User: What is the target, and where does the binder sit?

Model: It is the sulfur carrier protein ThiS from Formicincola oecophyllae. The binder, an antibody Fv, covers a patch of strands and the neighbouring loops and helices. Every structure and binding outcome here is a model's prediction, and none has been measured.

User: The target sequence is: MPQRAETAPEAGGGHFILNGERYALPLGKAPLSLAQVLEALSVEPYQVATAHNGQFIPQGARKARMVRAGDRVEVIAPMQGG

The starting binder is: VH: QVQLVQSGAEVKKPGSSVKVSCKASGGSLSDDLISWVRQAPGQGLEWMGWIVPDIRITNYAQKFQGRVIITADESSNTAYMELNSLKSEDTAVYYCAKEDPEEVSGDSGSEYTFDMIWGQGTMVTVSS VL: DIVLTQTPLSLPVSLGDQASISCRSSQSLLLSDGNNLLHWYLQKPGQSPKLLIYKASNRASGVPDRFSGSGSGTDFTLKISRVEAEDLGVYFCSQTLRFTHQTFGAGTKLELK

The two are predicted to dock like this:
């Protein structure tokens, strides 16, 4: 599961909102595509549904979808019993 | 243009189950998220859950957790919503819906419309 | 959950009247990009809901310019400059800020006096 941004260094790219909580953007890599955000979070891309700023983003569109400071991202993993 | 066509009306007894189908035509469900929403007579809209058909990830509203099963069959381009242990208060019109955003010109990044395509609705009546 | 509170719940009008419907959100729907994730639907009798206004103020395709949306943050308004017979029905606001927990207002029934 992705970590919360709490004591991370504040230098560089700012933060985004992941599942309602603040997360630091990696230094020197902002803005990132949604695909790169998932990679940075060690999330398997075929195992999650994603939304960016309220819009569902299918897997094939993640590479083109840029996440900037202040943006909202939702990442939904399976909840047993689908 | 994509259309969502739902199965026909059903009359069910309490305690039974219903499975409503939602078939896409004019496009594929493979890049979509399909939501299910119901509306009891004279009442507002109530979100039930959604599925991402190509990877079969679901998310259910807490109220329906344990009673609803949302599935999809990509080969038939059809999503399904099954509601178990039916009660009279489950009498409602059940809708499937999907987002249909369109990219529009933007400054530094693409801007998107928000739009929804709704199925025609399936009336499910639960009566003794 | 984000609660959307619509007022009024019933709005009797005469044809040609101006109508105004309010939607208040328990949380701000404003994003850092300036967009508000608040949408308006009309459900005419016997029909599926149909999108009228997206992102607070943008008319959906084919929606007449007598419909307008405004507001930001927590307070939003849908206005109809001159009500026509085809505008009768129930109006819902909805939010997509929490994509995993979509919510709708209770609805406002626009009906003839």
């Amino acid at each position: 599961m992705p970590q919360r941004a709490e004591t991370a260094p504040e230098a560089g790219g700012g933060h985004f909102i992941l599942n309602g909580e603040r997360y630091a953007l990696p230094l020197g890599k902002a803005p990132l595509s949604l695909a790169q955000v998932l990679e940075a979070l060690s999330v398997e891309p075929y195992q999650v549904a994603t939304a960016h700023n309220g819009q569902f983003i299918p897997q094939g569109a993640r590479k083109a979808r840029m996440v900037r400071a202040g943006d909202r991202v939702e990442v939904i993993a399976p909840m047993q019993g689908g | 243009q994509v259309q969502l066509v739902q199965s026909g009306a059903e009359v069910k007894k309490p305690g039974s189950s219903v499975k409503v189908s939602c078939k896409a035509s004019g496009g594929s469900l493979s890049d979509d998220l399909i939501s299910w929403v119901r509306q009891a007579p004279g009442q507002g809209l109530e979100w039930m859950g959604w599925i991402v058909p190509d990877i079969r990830i679901t998310n259910y509203a807490q109220k329906f957790q344990g009673r609803v099963i949302i599935t999809a069959d990509e080969s038939s381009n059809t999503a399904y919503m099954e509601l178990n242990s039916l009660k009279s208060e489950d009498t409602a019109v059940y809708y499937c819906a999907k987002e249909d955003p369109e990219e529009v010109s933007g400054d530094s990044g693409s801007e998107y419309t928000f739009d929804m395509i709704w199925g025609q609705g399936t009336m499910v009546t639960v009566s003794s | 959950d984000i609660v959307l509170t619509q007022t009024p719940l019933s709005l009797p009008v005469s044809l040609g009247d101006q109508a105004s419907i309010s939607c208040r959100s328990s949380q701000s729907l404003l994003l850092s990009d300036g967009n508000n994730l608040l949408h308006w639907y009309l459900q005419k009798p016997g029909q599926s809901p149909k999108l009228l206004i997206y992102k607070a103020s943008n008319r959906a395709s084919g929606v007449p310019d007598r419909f307008s949306g405004s507001g930001s943050g927590t307070d939003f308004t849908l206005k109809i400059s001159r009500v026509e017979a085809e505008d009768l029905g129930v109006y819902f606001c909805s939010q997509t800020l929490r994509f995993t927990h979509q919510t709708f207002g209770a609805g406002t029934k626009l009906e003839l006096k």

How do they meet?

Model: Binder residues are marked HC or LC for heavy or light chain, and unmarked residues belong to ThiS. Numbering is sequential along each chain, with no antibody scheme. HC Leu33, HC Val52 and LC Phe99 surround the target's Phe56, while HC Trp50 covers Ala49 and Ile76. Other loop residues meet the polar Asn53, Gln55, Arg65 and Arg72. Each round is compared with the template, the best design so far.

User: Should serine in place of HC Tyr112, with tyrosine in place of LC Leu97, be considered a gain-of-binding variant?

Model: No, it is predicted to lose binding. HC Tyr112 lies against Gln55 and Arg65, whereas the short serine only grazes Gln55. The new LC tyrosine stays against Arg72 and adds a hydrogen bond through its own backbone. Lost HC packing may be the cost, but the swaps are not separated.

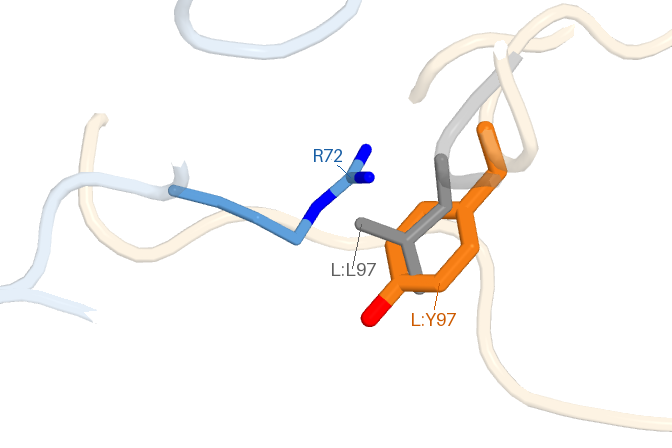
Tyrosine (orange) in place of LC Leu97 (gray), beside target Arg72 (blue). In every panel, a dashed line is a polar contact in that particular model; some don't hold up in repeat predictions, and the text doesn't count them.

User: Does phenylalanine in place of LC Leu97 lose or gain affinity relative to the template?

Model: It loses predicted affinity. Both side chains rest on Arg72, and HC Asp31 picks up Pro58, so the contacts do not explain the loss.

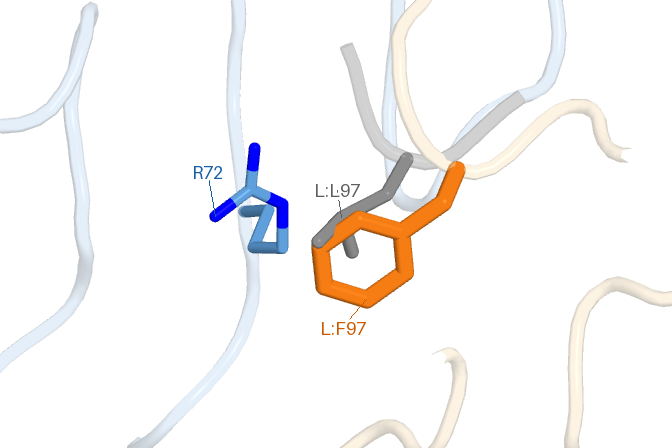
Phenylalanine in place of LC Leu97, beside target Arg72.

User: Is the effect of valine in place of HC Trp50 positive, negative or null?

Model: Negative, as modelled. Tryptophan spans Ala49 and Ile76, while valine makes no lasting contact. HC Ile55 and HC Ile57 take up those residues, but the light chain loses contacts, including the backbone hydrogen bond from LC Phe99 to Glu74. Valine seems too small for this nonpolar patch.

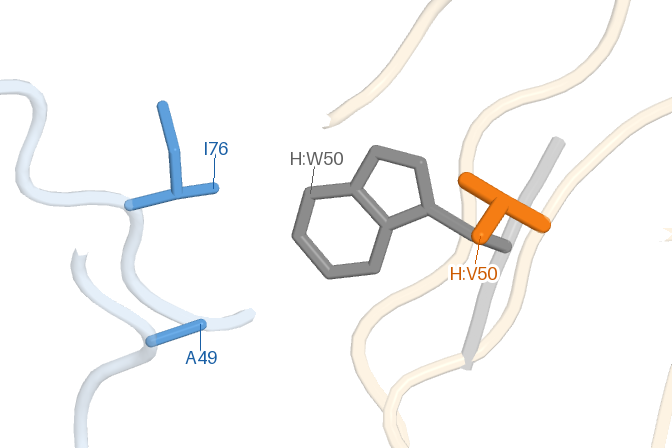
Valine in place of HC Trp50, with target Ala49 and Ile76.

User: Which way does binding move with methionine in place of LC Leu31?

Model: Downward, in the prediction. Methionine keeps leucine's contacts with Asn53 and Arg72. Elsewhere, LC Ser32 gains a hydrogen bond to the Asp71 backbone and HC Pro101 loses its packing against Gln55, leaving no clear cause.

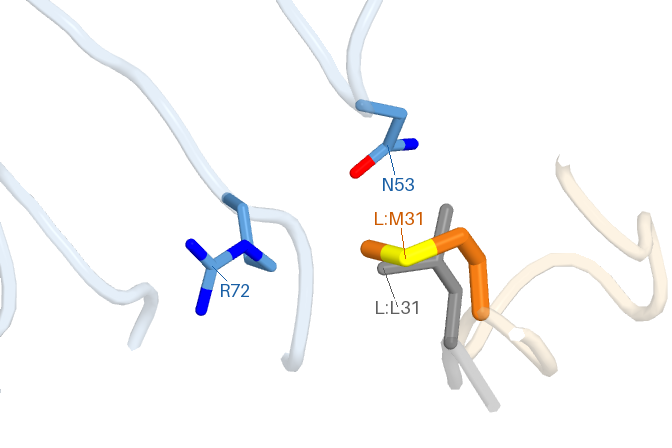
Methionine in place of LC Leu31, with target Asn53 and Arg72.

User: Does glutamate in place of HC Leu33 count as a gain?

Model: No, predicted binding falls sharply. Leucine sits against Phe56, but the variant cannot be placed reliably on the target. Burying a charge beside that nonpolar ring is probably costly.

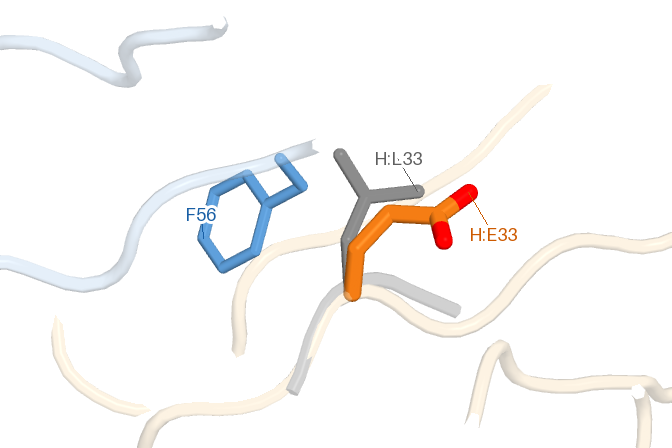
Glutamate in place of HC Leu33, with target Phe56.

User: With glutamine in place of HC Leu33 and tryptophan in place of HC Tyr112, is affinity lost or gained?

Model: Much of the predicted affinity is lost. The original residues meet Phe56, Gln55 and Arg65, and no trustworthy arrangement emerges for their replacements. Polarity near Phe56, bulk near Arg65, or both could be responsible.

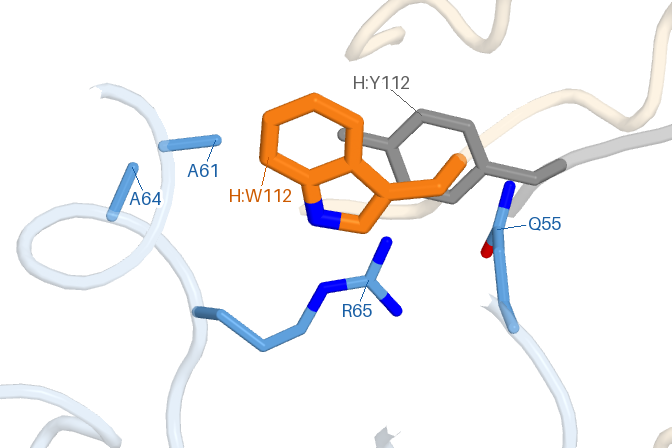
Tryptophan in place of HC Tyr112, with target Gln55, Ala61, Ala64 and Arg65.

User: Is asparagine in place of LC Thr100 positive, negative or null for affinity?

Model: The computed effect is negative. Threonine touches Ile76, whereas asparagine finds no stable partner, and HC Pro101 loses its packing against Gln55. Threonine's methyl group plausibly suits isoleucine better than an amide does.

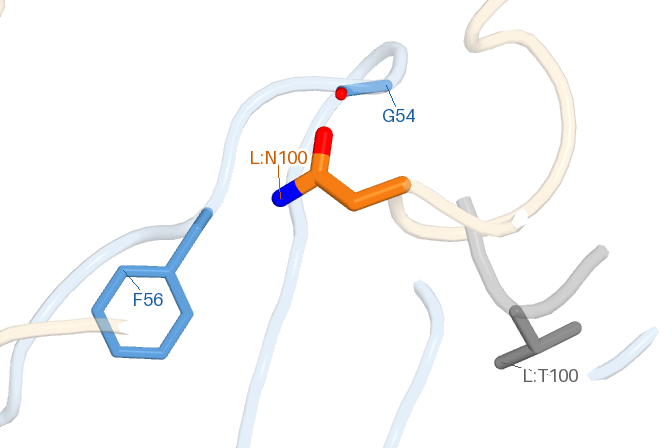
Asparagine in place of LC Thr100, with target Gly54 and Phe56 and the old binder superimposed on the new pose.

User: In which direction does methionine in place of HC Leu33 shift binding?

Model: Neither: predicted binding is about the same, so the template stays. Methionine meets Phe56 as leucine does. Set beside the glutamate result, this suggests that nonpolar character matters more here than exact shape.

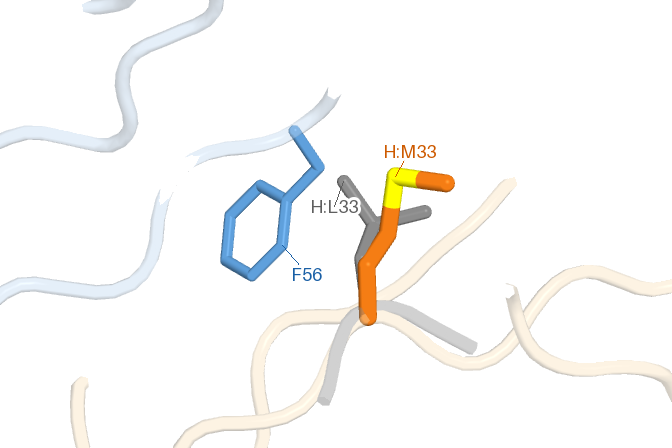
Methionine in place of HC Leu33, beside target Phe56.

User: Do isoleucine in place of HC Val52 and histidine in place of HC Pro101 make a gain-of-binding variant?

Model: No, modelled binding weakens. Isoleucine keeps Phe56 and adds Ala49, while histidine keeps Gln55. However, HC Trp50 loses Ile76 and LC Leu31 loses Arg72. Extra bulk may unsettle the fit, though neither swap can be singled out.

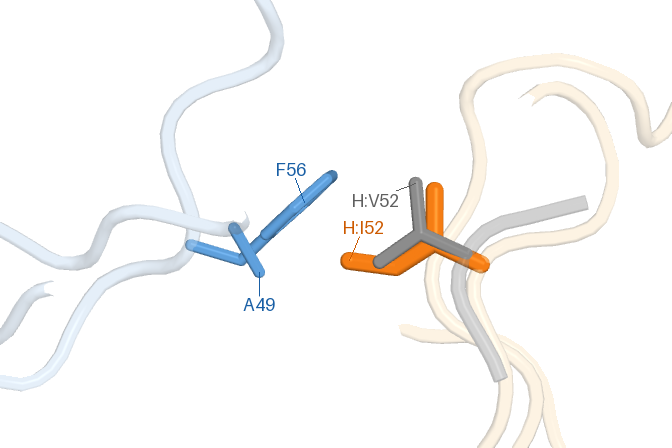
Isoleucine in place of HC Val52, with target Ala49 and Phe56.

User: Does histidine in place of HC Tyr112 lose or gain affinity?

Model: It is expected to lose affinity. Histidine forms a hydrogen bond to Arg65 but gives up tyrosine's packing against Gln55 and Arg65. A broad ring lying along those side chains appears to be worth more than that bond.

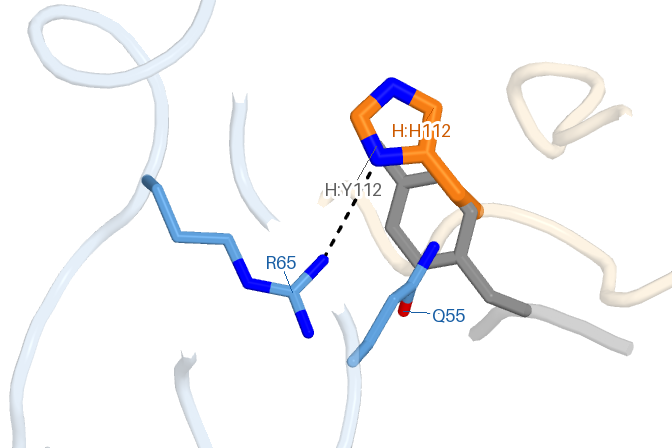
Histidine in place of HC Tyr112, with target Gln55 and Arg65.

User: Take glutamate in place of HC Asp31 with serine in place of LC Arg98. Is the effect positive, negative or null?

Model: Positive in the prediction, and both swaps enter the template. LC Arg98 holds a positive charge near the target's Arg72, while serine is neutral and just brushes Glu74. At HC position 31, either acid only skims Phe56 and Pro58. HC Ile55 now meets Tyr46, and the LC Leu97 backbone forms a hydrogen bond to Arg72. Relief of repulsion is a plausible reason, but neither swap is tested alone.

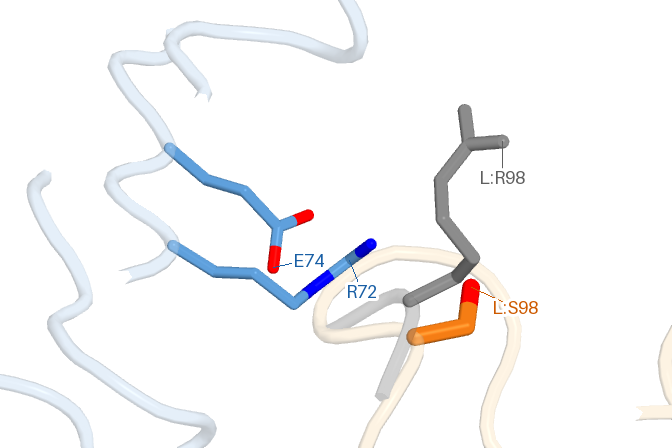
Serine in place of LC Arg98, with target Arg72 and Glu74.

User: Which way does binding go with tyrosine in place of HC Ile55?

Model: Downward, as computed. Tyrosine keeps isoleucine's contact with Tyr46 and also reaches Gln59, forming a hydrogen bond to its backbone. These added contacts leave the decline unexplained.

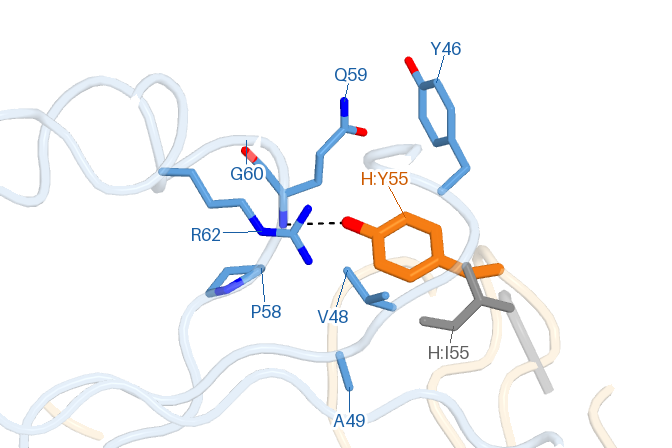
Tyrosine in place of HC Ile55, with target residues including Tyr46 and Gln59.

User: Should phenylalanine in place of HC Tyr112 be considered a gain?

Model: No, predicted binding is neutral, and the template keeps tyrosine. Both rings lie against Gln55 and Arg65, suggesting that the six-membered ring does the work and the hydroxyl adds little.

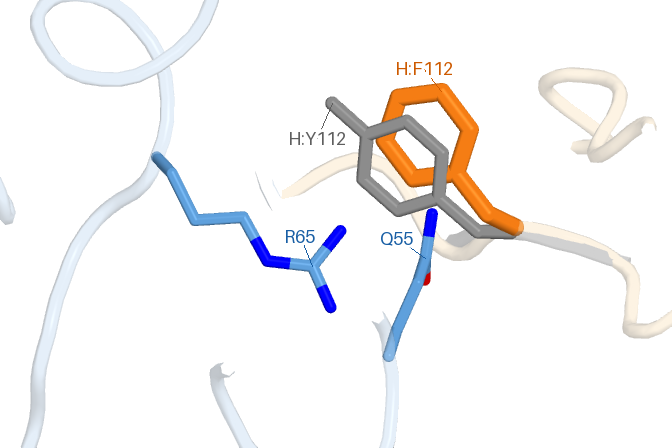
Phenylalanine in place of HC Tyr112, with target Gln55 and Arg65.

User: Is affinity lost or gained with phenylalanine in place of LC Leu31?

Model: A large loss is predicted. Leucine fits against Asn53 and Arg72, while the variant has no dependable bound structure. Since methionine also fares worse, this spot may need leucine's compact, branched shape.

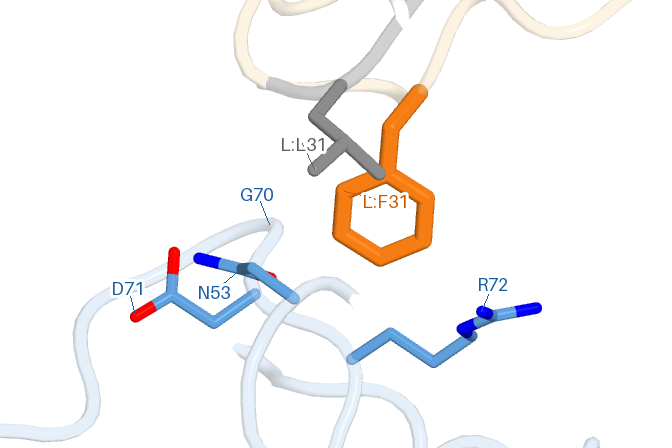
Phenylalanine in place of LC Leu31, with target Asn53, Gly70, Asp71 and Arg72.

User: Is the effect of isoleucine in place of HC Asp32 positive, negative or null?

Model: Positive, as modelled, and the swap joins the template. Both residues hardly reach Phe56. However, neighbouring HC Glu31 now rests on Pro58 and forms a hydrogen bond to the Gly60 backbone, although HC Tyr112 loses Gln55. The benefit may be indirect, through how the loop settles.

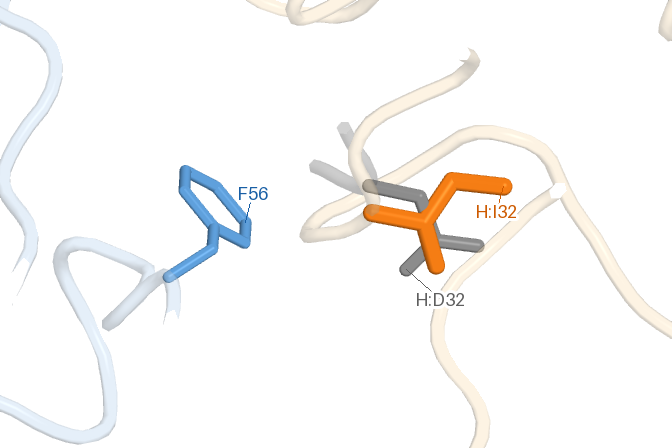
Isoleucine in place of HC Asp32, near target Phe56.

User: For glutamine in place of LC Leu37, what is the direction of any change?

Model: Upward: predicted binding improves, and the template takes the swap. Leucine only grazes Asn53 and Gly54, whereas glutamine forms a hydrogen bond to the Asn53 backbone. An amide probably suits this polar edge better. HC Glu31 also gains a hydrogen bond to the Gln59 backbone and LC Ser98 gains one to Glu74, while LC Leu97 loses its bond to Arg72.

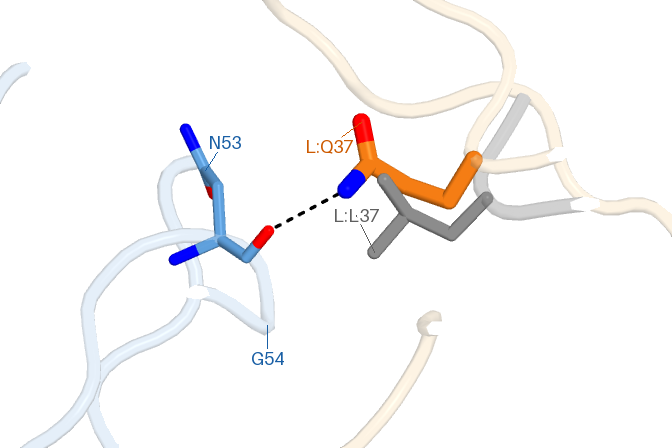
Glutamine in place of LC Leu37, with target Asn53 and Gly54.

User: Is isoleucine in place of LC Phe99 a gain-of-binding variant?

Model: No, computed binding is about level, so phenylalanine stays. Its contacts span Ala49, Thr50, Ala51, Phe56, Glu74 and Ile76. Isoleucine retains only the packing against Ala51 and the hydrogen bond from its backbone to Glu74, and bonds to Gln55 and Gln59 lapse elsewhere. The contacts do not explain this tolerance.

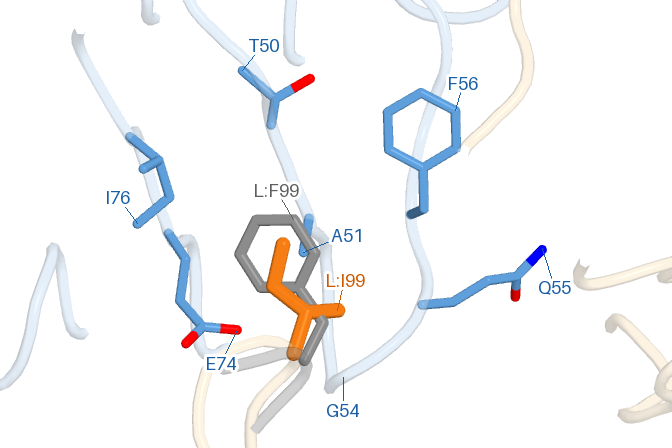
Isoleucine in place of LC Phe99, with target residues including Ala51, Phe56, Glu74 and Ile76.

User: Which design is best overall?

Model: The one carrying HC Glu31, HC Ile32, LC Gln37 and LC Ser98. It is predicted to bind far better than the start, with a confidently modelled interface.

Its sequence is: VH: QVQLVQSGAEVKKPGSSVKVSCKASGGSLSEILISWVRQAPGQGLEWMGWIVPDIRITNYAQKFQGRVIITADESSNTAYMELNSLKSEDTAVYYCAKEDPEEVSGDSGSEYTFDMIWGQGTMVTVSS VL: DIVLTQTPLSLPVSLGDQASISCRSSQSLLLSDGNNQLHWYLQKPGQSPKLLIYKASNRASGVPDRFSGSGSGTDFTLKISRVEAEDLGVYFCSQTLSFTHQTFGAGTKLELK

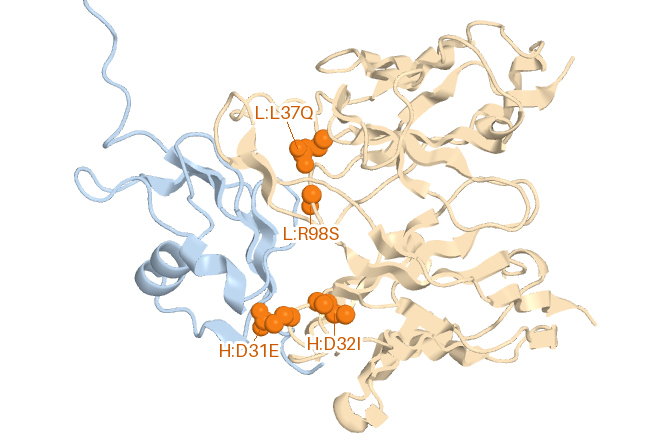
The final complex, with ThiS pale blue, the binder pale orange and the side chains that differ from the start as orange spheres.

User: What does this target want from a binder?

Model: The predictions favor a nonpolar centre: leucine or methionine at HC 33, with HC Val52, against Phe56, and HC Trp50 and LC Thr100 over Ile76. LC 99 accepts phenylalanine or isoleucine, both keeping the backbone bond to Glu74. Around that centre, they favor tyrosine or phenylalanine at HC 112 against Arg65, leucines at LC 31 and LC 97 against Asn53 and Arg72, and glutamine at LC 37 reaching the target's backbone. They also favor HC Glu31 and LC Ser98, introduced together, and isoleucine at HC 32.

They argue against a negative charge at HC 33, a small side chain at HC 50, aromatic rings at LC 31, LC 97 or HC 55, and probably a positive charge facing Arg72. Extra contacts alone do not ensure better predicted binding.